Designing a minibinder against a DUF4440 domain protein

The binder covers a mixed surface on a DUF4440 domain-containing protein from Actinomycetes: a strand, an alanine-rich helix, the proline-bearing loop after that helix, and a nearby patch of charged residues. All structures and binding changes here are computational predictions, not measurements.

Target sequence: MSSEVHEAASGQAEERAIRALFEATSAAWSDGDAGAFVGRYAQDATVILPGVHLRDRDGIRSAMGAAFAGPLKGSRRIHTTETVRFLGPDVAVVVTRSVTTFAGEVEPPADRWELATWTLVRRGGEWLVEAYHSSPAGLSG

Starting binder, 66 residues: MKFDLENFSLKELQHAQYAFNNFPFPGFGSSSESDENSKAFKQFKKLMKEFKKEIEKKIKEKKKKQ

Computed backbone of the complex, before any changes:
Amino acid sequence: MSSEVHEAASGQAEERAIRALFEATSAAWSDGDAGAFVGRYAQDATVILPGVHLRDRDGIRSAMGAAFAGPLKGSRRIHTTETVRFLGPDVAVVVTRSVTTFAGEVEPPADRWELATWTLVRRGGEWLVEAYHSSPAGLSG
Amino acid sequence: MKFDLENFSLKELQHAQYAFNNFPFPGFGSSSESDENSKAFKQFKKLMKEFKKEIEKKIKEKKKKQ
């Protein structure tokens, strides 16, 4: 049996681990659990949104914890993976379509969706978010 | 507006204040056209504005007790 079979199976396992990371962050968001939320982030992770720059895990935890206690209470965040590109065995660049639904909202409007780029690193067998950057999908009417 | 900030430390509140001081509000390219008419999004923006004020108030209260 060739190394191609082992590599393909390993790649599928790593993609599943990455998708599990996104599901874990979405679940932590829905639970309003900032500790669980940042458990998938590297200590030096950065997050950039329009007008917001969070510079490390402590900053992310503080911002998200306060937001979950306030304006984001009852919200959900969903990530749908578009691409997963492995730059090496321990580095991945992922693009998701992502959206937040707010408290009391059944479904978000179609033009609220965002595109997000994630830089993921594997350390100690675990995938972690090293960088996250999102912006509106940019569909102007 | 009531936010559950009682259990946050001064340092945590200061980190949150730093993060949200520059958070964009209406008309700064952060919302969709449908969101301008969305009651849920309008309420979120209102809550964000009040949240920033409440964080500032809570920071001042904790500093007075030091």
């Amino acid at each position: 049996m060739s190394s191609e079979v082992h590599e393909a199976a390993s790649g599928q396992a790593e993609e599943r681990a990455i998708r599990a990371l996104f599901e874990a962050t979405s679940a932590a968001w829905s639970d309003g659990d900032a500790g669980a939320f940042v458990g998938r982030y590297a200590q030096d992770a950065t997050v950039i949104l329009p007008g917001v720059h969070l510079r490390d895990r402590d900053g992310i935890r503080s911002a998200m914890g306060a937001a979950f206690a306030g304006p984001l209470k009852g919200s959900r965040r969903i990530h749908t993976t578009e691409t997963v590109r492995f730059l090496g065995p321990d580095v991945a660049v992922v693009v998701t379509r992502s959206v937040t639904t707010f408290a009391g909202e059944v479904e978000p409007p179609a033009d609220r969706w965002e595109l997000a780029t994630w830089t993921l690193v594997r350390r100690g067998g675990e995938w972690l978010v090293e960088a996250y950057h999102s912006s509106p999908a940019g569909l102007s009417g | 507006m009531k936010f559950d900030l009682e259990n946050f430390s001064l340092k945590e509140l200061q980190h949150a204040q730093y993060a949200f001081n520059n958070f964009p509000f209406p008309g700064f390219g952060s919302s969709s056209e449908s969101d301008e008419n969305s009651k849920a999004f309008k309420q979120f923006k209102k809550l964000m504005k009040e949240f920033k004020k409440e964080i500032e108030k809570k920071i001042k209260e904790k500093k007075k007790k030091q």

Each round mutates the template, meaning the best design so far. Mutations are always in the binder, and the residues they contact belong to the target.

Glu12, in the binder's first helix, forms a salt bridge with target Arg61. Is the glutamate 12 to tryptophan variant predicted to be the better binder? No, it is predicted to be worse. The variant has no reliable docked position, perhaps because a bulky, neutral ring cannot replace the charge pairing.

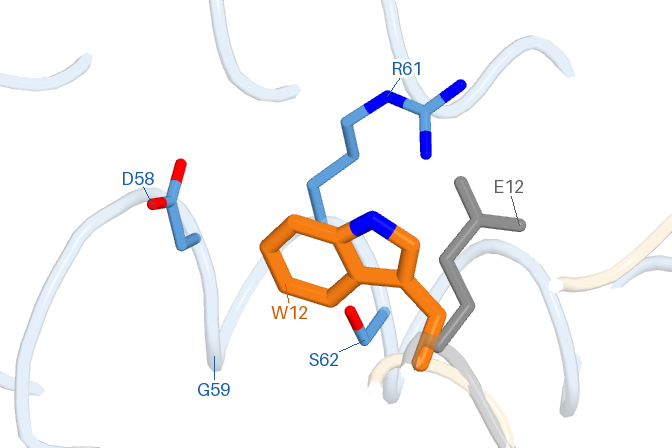
Glutamate 12 to tryptophan, overlaid on the earlier pose near target Arg61 and Ser62, with the old side chain gray, the new one orange and target residues blue. Dashes in these pictures mark polar contacts in a single prediction; the description keeps to bonds found in a majority of the models.

Binder loop residue Phe8 rests on Gly65, Ala66 and Ala69, while Asp35, in the second helix, forms a salt bridge with Arg112. Would phenylalanine 8 to leucine with aspartate 35 to tyrosine tighten or loosen the predicted grip? Loosen it. The binding position is again uncertain, and either the lost ring or the lost charge could be responsible.

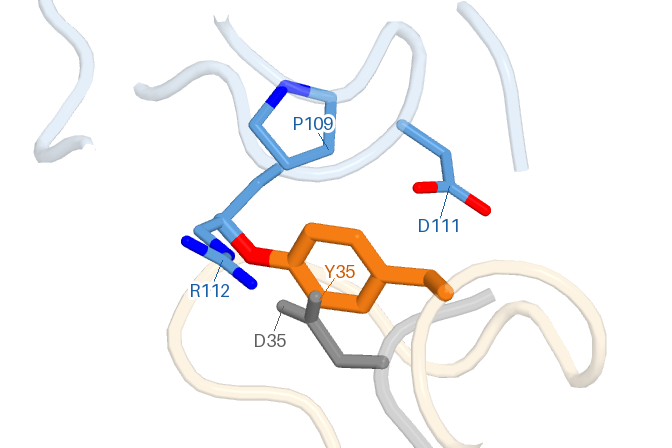
Aspartate 35 to tyrosine, with target Pro109, Asp111 and Arg112.

Binder loop residue Asn22 grazes Gly51, and Glu33, in the second helix, grazes Asp111. Following asparagine 22 to glycine and glutamate 33 to proline, how does the binder compare with the template? It is predicted to bind better, and both mutations are carried forward. The new residues still only brush the same partners, and some packing elsewhere is lost, so contacts do not explain the gain. Glycine may ease a backbone turn, while proline may steady the helix start and removes a negative charge near Asp111.

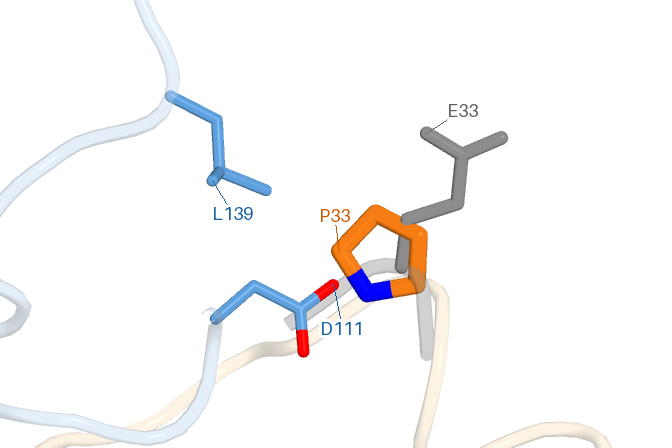
Glutamate 33 to proline, with target Asp111 and Leu139.

Tyr18, in the binder's first helix, lies against His53, and Pro33 skims Asp111. Is the target expected to be bound less tightly after tyrosine 18 to histidine and proline 33 to asparagine? Yes, less tightly. Neither replacement keeps a steady contact, and binder Ser34 loses its backbone hydrogen bond to Asp111. A smaller ring or a looser helix start could account for this.

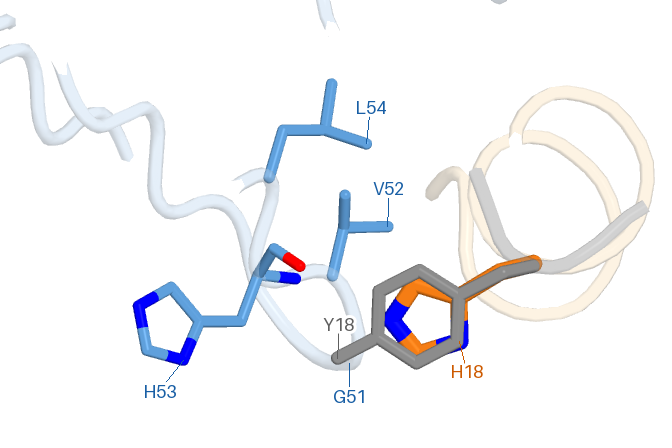
Tyrosine 18 to histidine, with target Val52, His53 and Leu54.

In the same binder helix, Ala19 lightly touches Gly51, Val52, Leu54 and Ala63, and Phe20 packs against Ala63 and Ala67. Does alanine 19 to leucine with phenylalanine 20 to isoleucine give a better, worse or equivalent binder? A worse one, by prediction. Leu19 settles against Val52 and Ala63, but Ile20 has no lasting contact. The leucine's added packing may not make up for the missing ring, or may itself crowd the site.

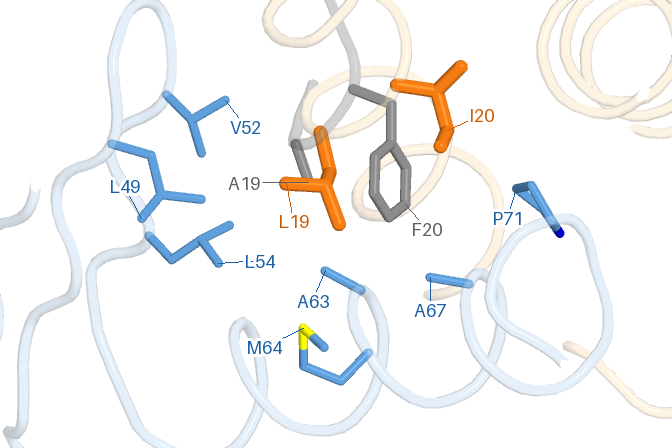
Alanine 19 to leucine and phenylalanine 20 to isoleucine, with target Val52, Leu54, Ala63 and Ala67.

His15, also in the first helix, leans on Gly59 and Ser62, a turn from Ala19 and its light contacts. Is the variant with histidine 15 to lysine and alanine 19 to serine predicted to bind better? No, worse. Lys15 only brushes Asp56, Asp58, Gly59 and Ser62, forming no salt bridge. Ser19 puts a hydroxyl among largely nonpolar neighbors, a possible cost that cannot be separated from the lysine's effect.

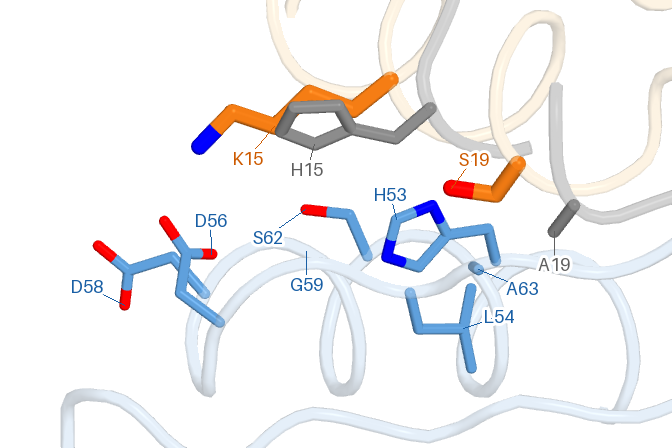
Histidine 15 to lysine and alanine 19 to serine, with target Leu54, Asp58, Ser62 and Ala63.

Binder Ala19 sits between the target's strand and Ala63. Would alanine 19 to lysine alone tighten or loosen the modelled grip? Loosen it greatly. No dependable pose emerges, which suggests that this niche cannot house a long, charged side chain.

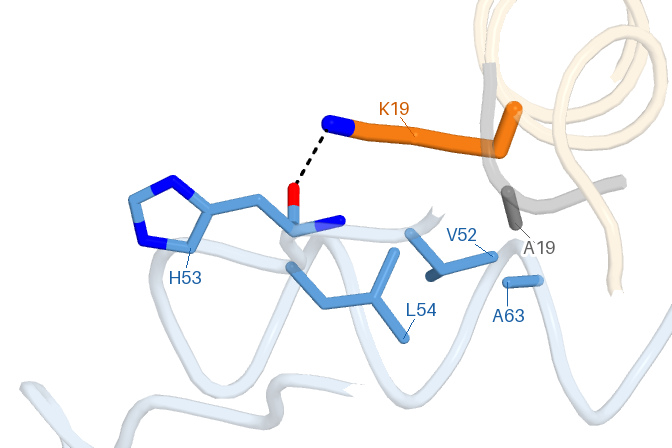
Alanine 19 to lysine, with target Val52, His53, Leu54 and Ala63.

Leu47, in the binder's third helix, packs against Pro71. Following leucine 47 to glutamate, how does predicted binding compare with the template's? It is comparable, and the template stays. Glu47 still touches Pro71, probably through its carbon stem, with the charge left in solvent.

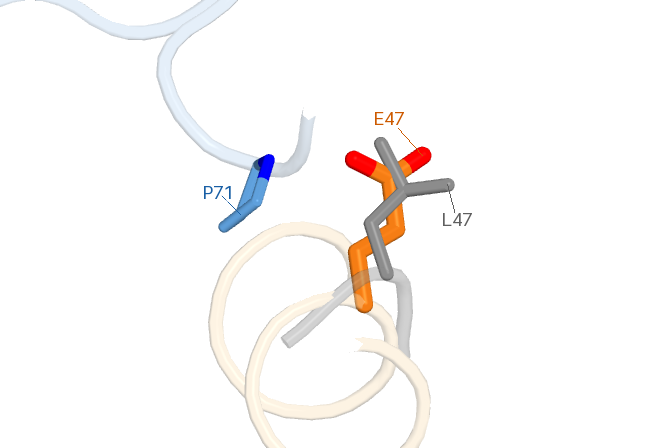
Leucine 47 to glutamate, with target Pro71.

Binder loop residue Ser32 hydrogen-bonds to Asp111 and nestles against it and Arg112. Is the target expected to be held less tightly after serine 32 to threonine? No, about equally tightly, so the template is unchanged. Thr32 packs against Asp111 without the hydrogen bond, suggesting that this bond is dispensable.

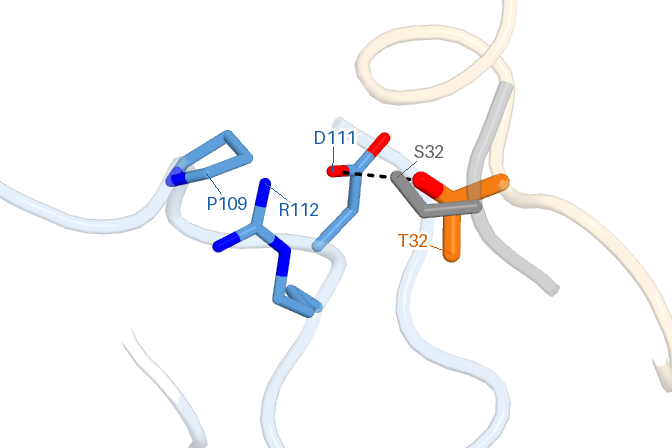
Serine 32 to threonine, with target Pro109, Asp111 and Arg112.

In the binder's loops, Phe28 rests on Leu49, and Ser38 grazes Glu105 and Arg112. Is the binder better, worse or equivalent with phenylalanine 28 to alanine and serine 38 to leucine? Worse, in the prediction. Ala28 merely skims Asp111 and Leu38 finds no steady partner. The pose shifts and binder Ser32 leaves Asp111, so the lost ring or the added bulk may unsettle this stretch.

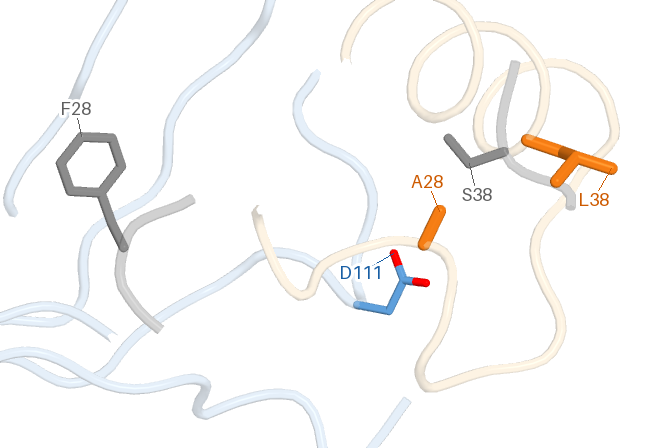
Phenylalanine 28 to alanine and serine 38 to leucine near target Asp111, with the old binder overlaid on the new pose.

Binder His15 contacts Gly59 and Ser62, while Pro33 just reaches Asp111. Is the variant with histidine 15 to aspartate and proline 33 to phenylalanine predicted to bind better? No, comparably, and neither is kept. Asp15 hydrogen-bonds to Ser62 and Phe33 reaches Leu139, but binder Ser32 loses Asp111 and Ser34 loses Pro109. Gains and losses may cancel.

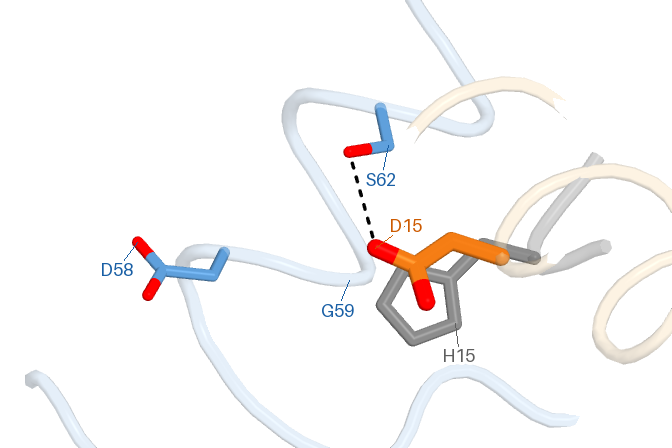
Histidine 15 to aspartate, with target Asp58, Gly59 and Ser62.

Binder Phe8 lies on Gly65 and Ala66, and Ala16, in the first helix, scarcely reaches Ala63 and Ala66. Would phenylalanine 8 to tyrosine with alanine 16 to isoleucine tighten or loosen the predicted grip? Tighten it, and both join the template. Tyr8 keeps a ring on Ala66 and hydrogen-bonds to its backbone, while Ile16 packs against Ser62, Ala63 and Ala66. Small target side chains plausibly leave room for bulk and expose the backbone, though neither mutation can take sole credit.

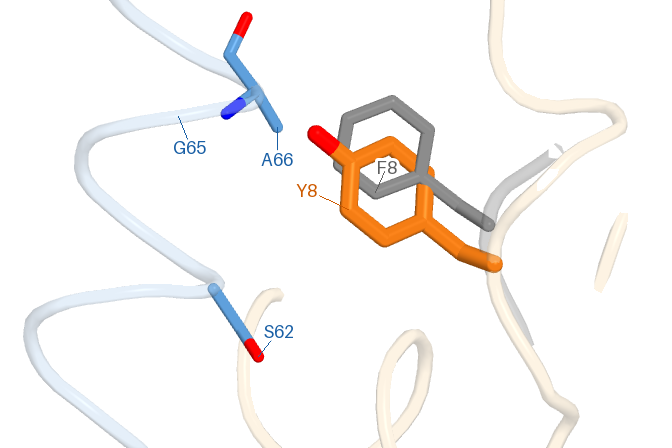
Phenylalanine 8 to tyrosine, with target Ser62, Gly65 and Ala66.

In the new template, binder Gly22 makes a backbone-to-backbone hydrogen bond with Gly51, and Ser32 hydrogen-bonds to Asp111. Following glycine 22 to leucine and serine 32 to proline, how does the binder compare? It is predicted to bind far worse. Both residues still touch their partners, but neither hydrogen bond survives. Since threonine gave up the bond at 32 harmlessly, the likelier causes are lost flexibility at 22 or proline's constraint on the loop.

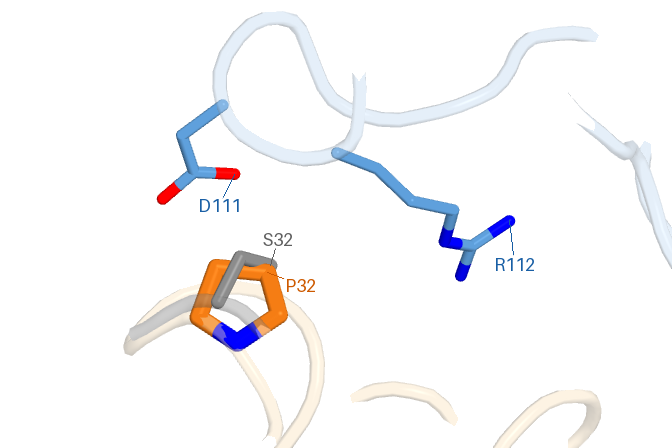
Serine 32 to proline, with target Asp111 and Arg112.

On the binder's third helix, Phe41 meets Phe102, and Phe51 covers Ala66 and Pro71. Is the target expected to be bound less tightly after phenylalanine 41 to methionine and phenylalanine 51 to glutamate? Yes, much less tightly. The variant cannot be placed with confidence. Removing both rings and bringing a charge to a nonpolar patch probably undermines this helix's hold.

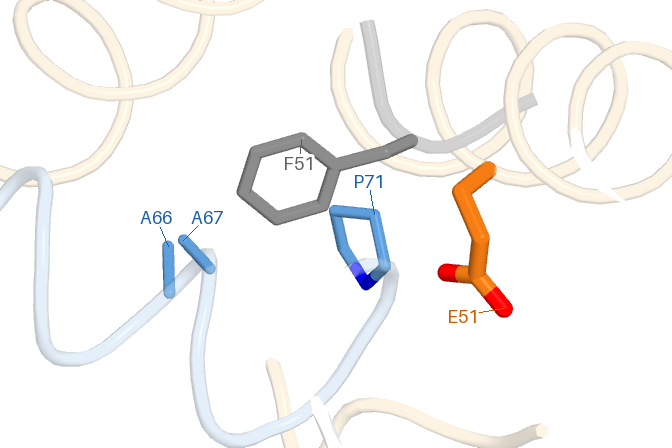
Phenylalanine 51 to glutamate, with target Ala66, Ala67 and Pro71.

Phe44, on that same helix, packs against Pro71, Leu72 and Phe102, two turns from Phe51 on Ala66 and Pro71. Does phenylalanine 44 to leucine with phenylalanine 51 to leucine make a better, worse or equivalent binder? A far worse one is predicted. Leu51 keeps its partners, but Leu44 no longer reaches Leu72, and binder Phe3 loses Pro71. Being nonpolar seems insufficient here, where broad rings may cover the proline more fully.

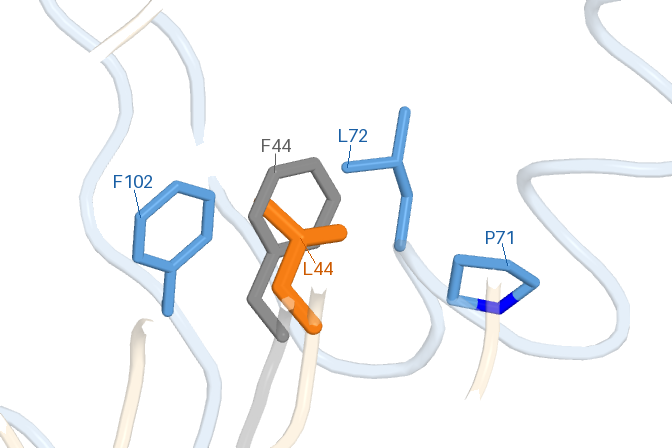
Phenylalanine 44 to leucine, with target Pro71, Leu72 and Phe102.

Binder Ser38 brushes Glu105 and Arg112, and Phe51 sits on Ala66 and Pro71. Is the variant with serine 38 to tyrosine and phenylalanine 51 to leucine predicted to be better? No, far worse. Tyr38 makes no steady contact, the pose shifts, and although Leu51 keeps its partners, binder Phe3 again loses Pro71. The repeat points toward a need for the ring at 51, but bulk at 38 has also accompanied a shifted pose before.

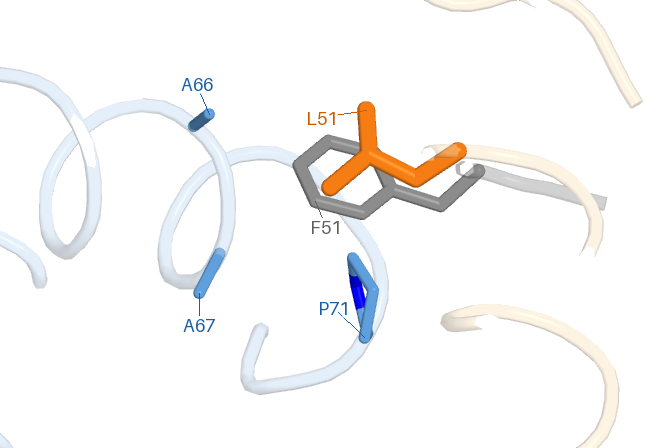
Phenylalanine 51 to leucine, with target Ala66, Ala67 and Pro71.

Binder Ala19 now packs against Leu54 and shares a backbone hydrogen bond with His53. Would alanine 19 to arginine tighten or loosen the modelled grip? Loosen it sharply. Arg19 still touches Leu54, but the backbone bond disappears, as do binder Tyr18's bond to His53 and Ile16's packing on Ala63. The long side chain probably props the binder away from the strand.

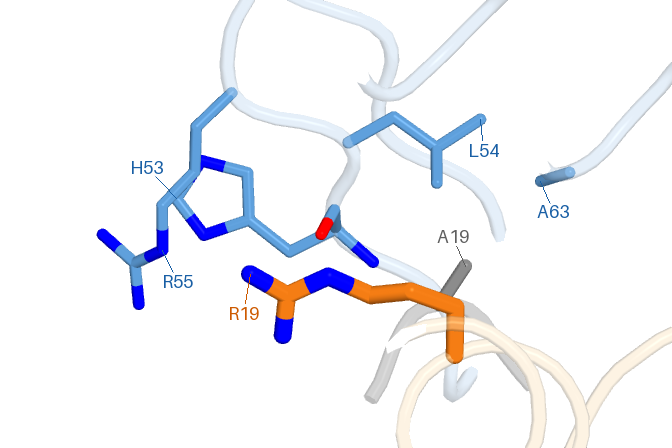
Alanine 19 to arginine, with target His53, Leu54, Arg55 and Ala63.

Binder Phe20 lies against Val52 and Ala63. Following phenylalanine 20 to tyrosine, how does the binder compare with the template? It is predicted to bind better and becomes the template. Tyr20 preserves the packing and adds a hydrogen bond to the backbone of Ala63. The hydroxyl is the only chemical change, so this bond is a likely contributor.

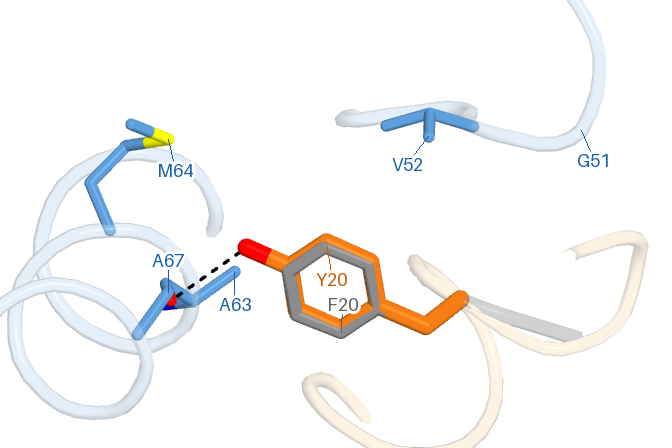
Phenylalanine 20 to tyrosine, with target Val52, Ala63, Met64 and Ala67.

In this template, neither binder His15 nor loop residue Ser30 has a steady target contact. Is binding expected to be less tight after histidine 15 to glutamine and serine 30 to glycine? No, about equally tight, and the template stands. Gln15 touches Gly59 and hydrogen-bonds to Ser62, while Gly30 stays out of contact. Binder residues 31 to 33 lose some contacts with Pro136 and Asp111, possibly offsetting any gain.

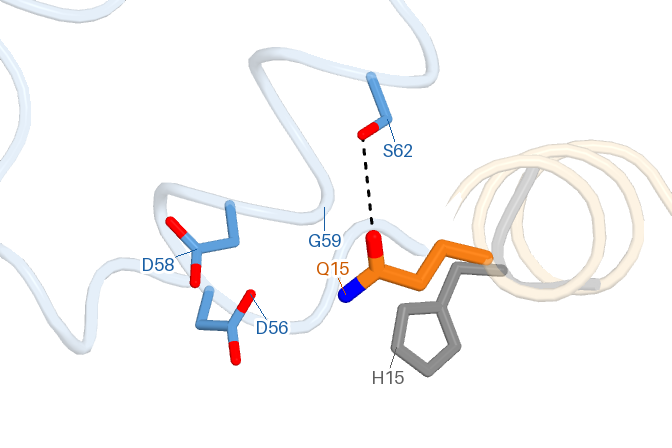
Histidine 15 to glutamine, with target Asp58, Gly59 and Ser62.

The best design overall carries Tyr8, Ile16, Tyr20, Gly22 and Pro33. It has a confidently modelled interface and is predicted to bind far better than the starting binder.

Final sequence: MKFDLENYSLKELQHIQYAYNGFPFPGFGSSSPSDENSKAFKQFKKLMKEFKKEIEKKIKEKKKKQ

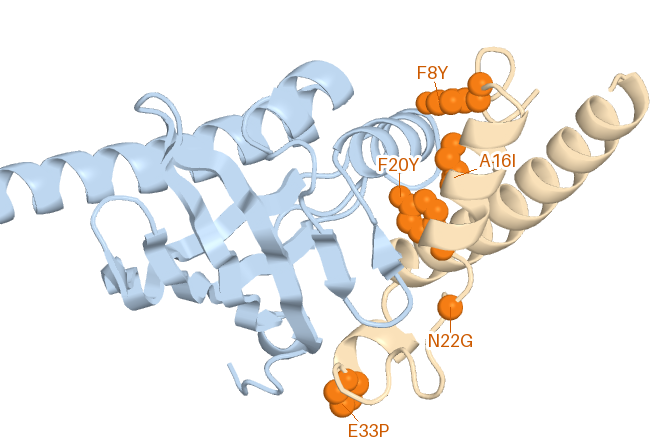
The final complex, with the target pale blue, the binder pale orange and side chains that differ from the start as orange spheres.

Around target Pro71, Leu72 and Phe102, the predictions favor aromatic rings at binder positions 41, 44 and 51, although these were changed only in pairs. Along the target's alanine-rich helix, they favor tyrosine at binder position 20 and the combination of Tyr8 and Ile16, which pack against small side chains while the tyrosines bond to the backbone. Beside target Gly51 and His53, they favor a close backbone approach, with binder Ala19 and Gly22 kept small and Tyr18 retained. At target Asp111 and Arg112, the preferred design keeps binder Ser34 and Asp35 as polar partners.

Binder positions 15 and 47 appear more forgiving, and 32 accepts threonine. The predictions argue most clearly against long, charged side chains at 19 and against trading the third helix's rings for aliphatic or charged groups. They also disfavor tryptophan in place of Glu12 and, less certainly, bulk at 38.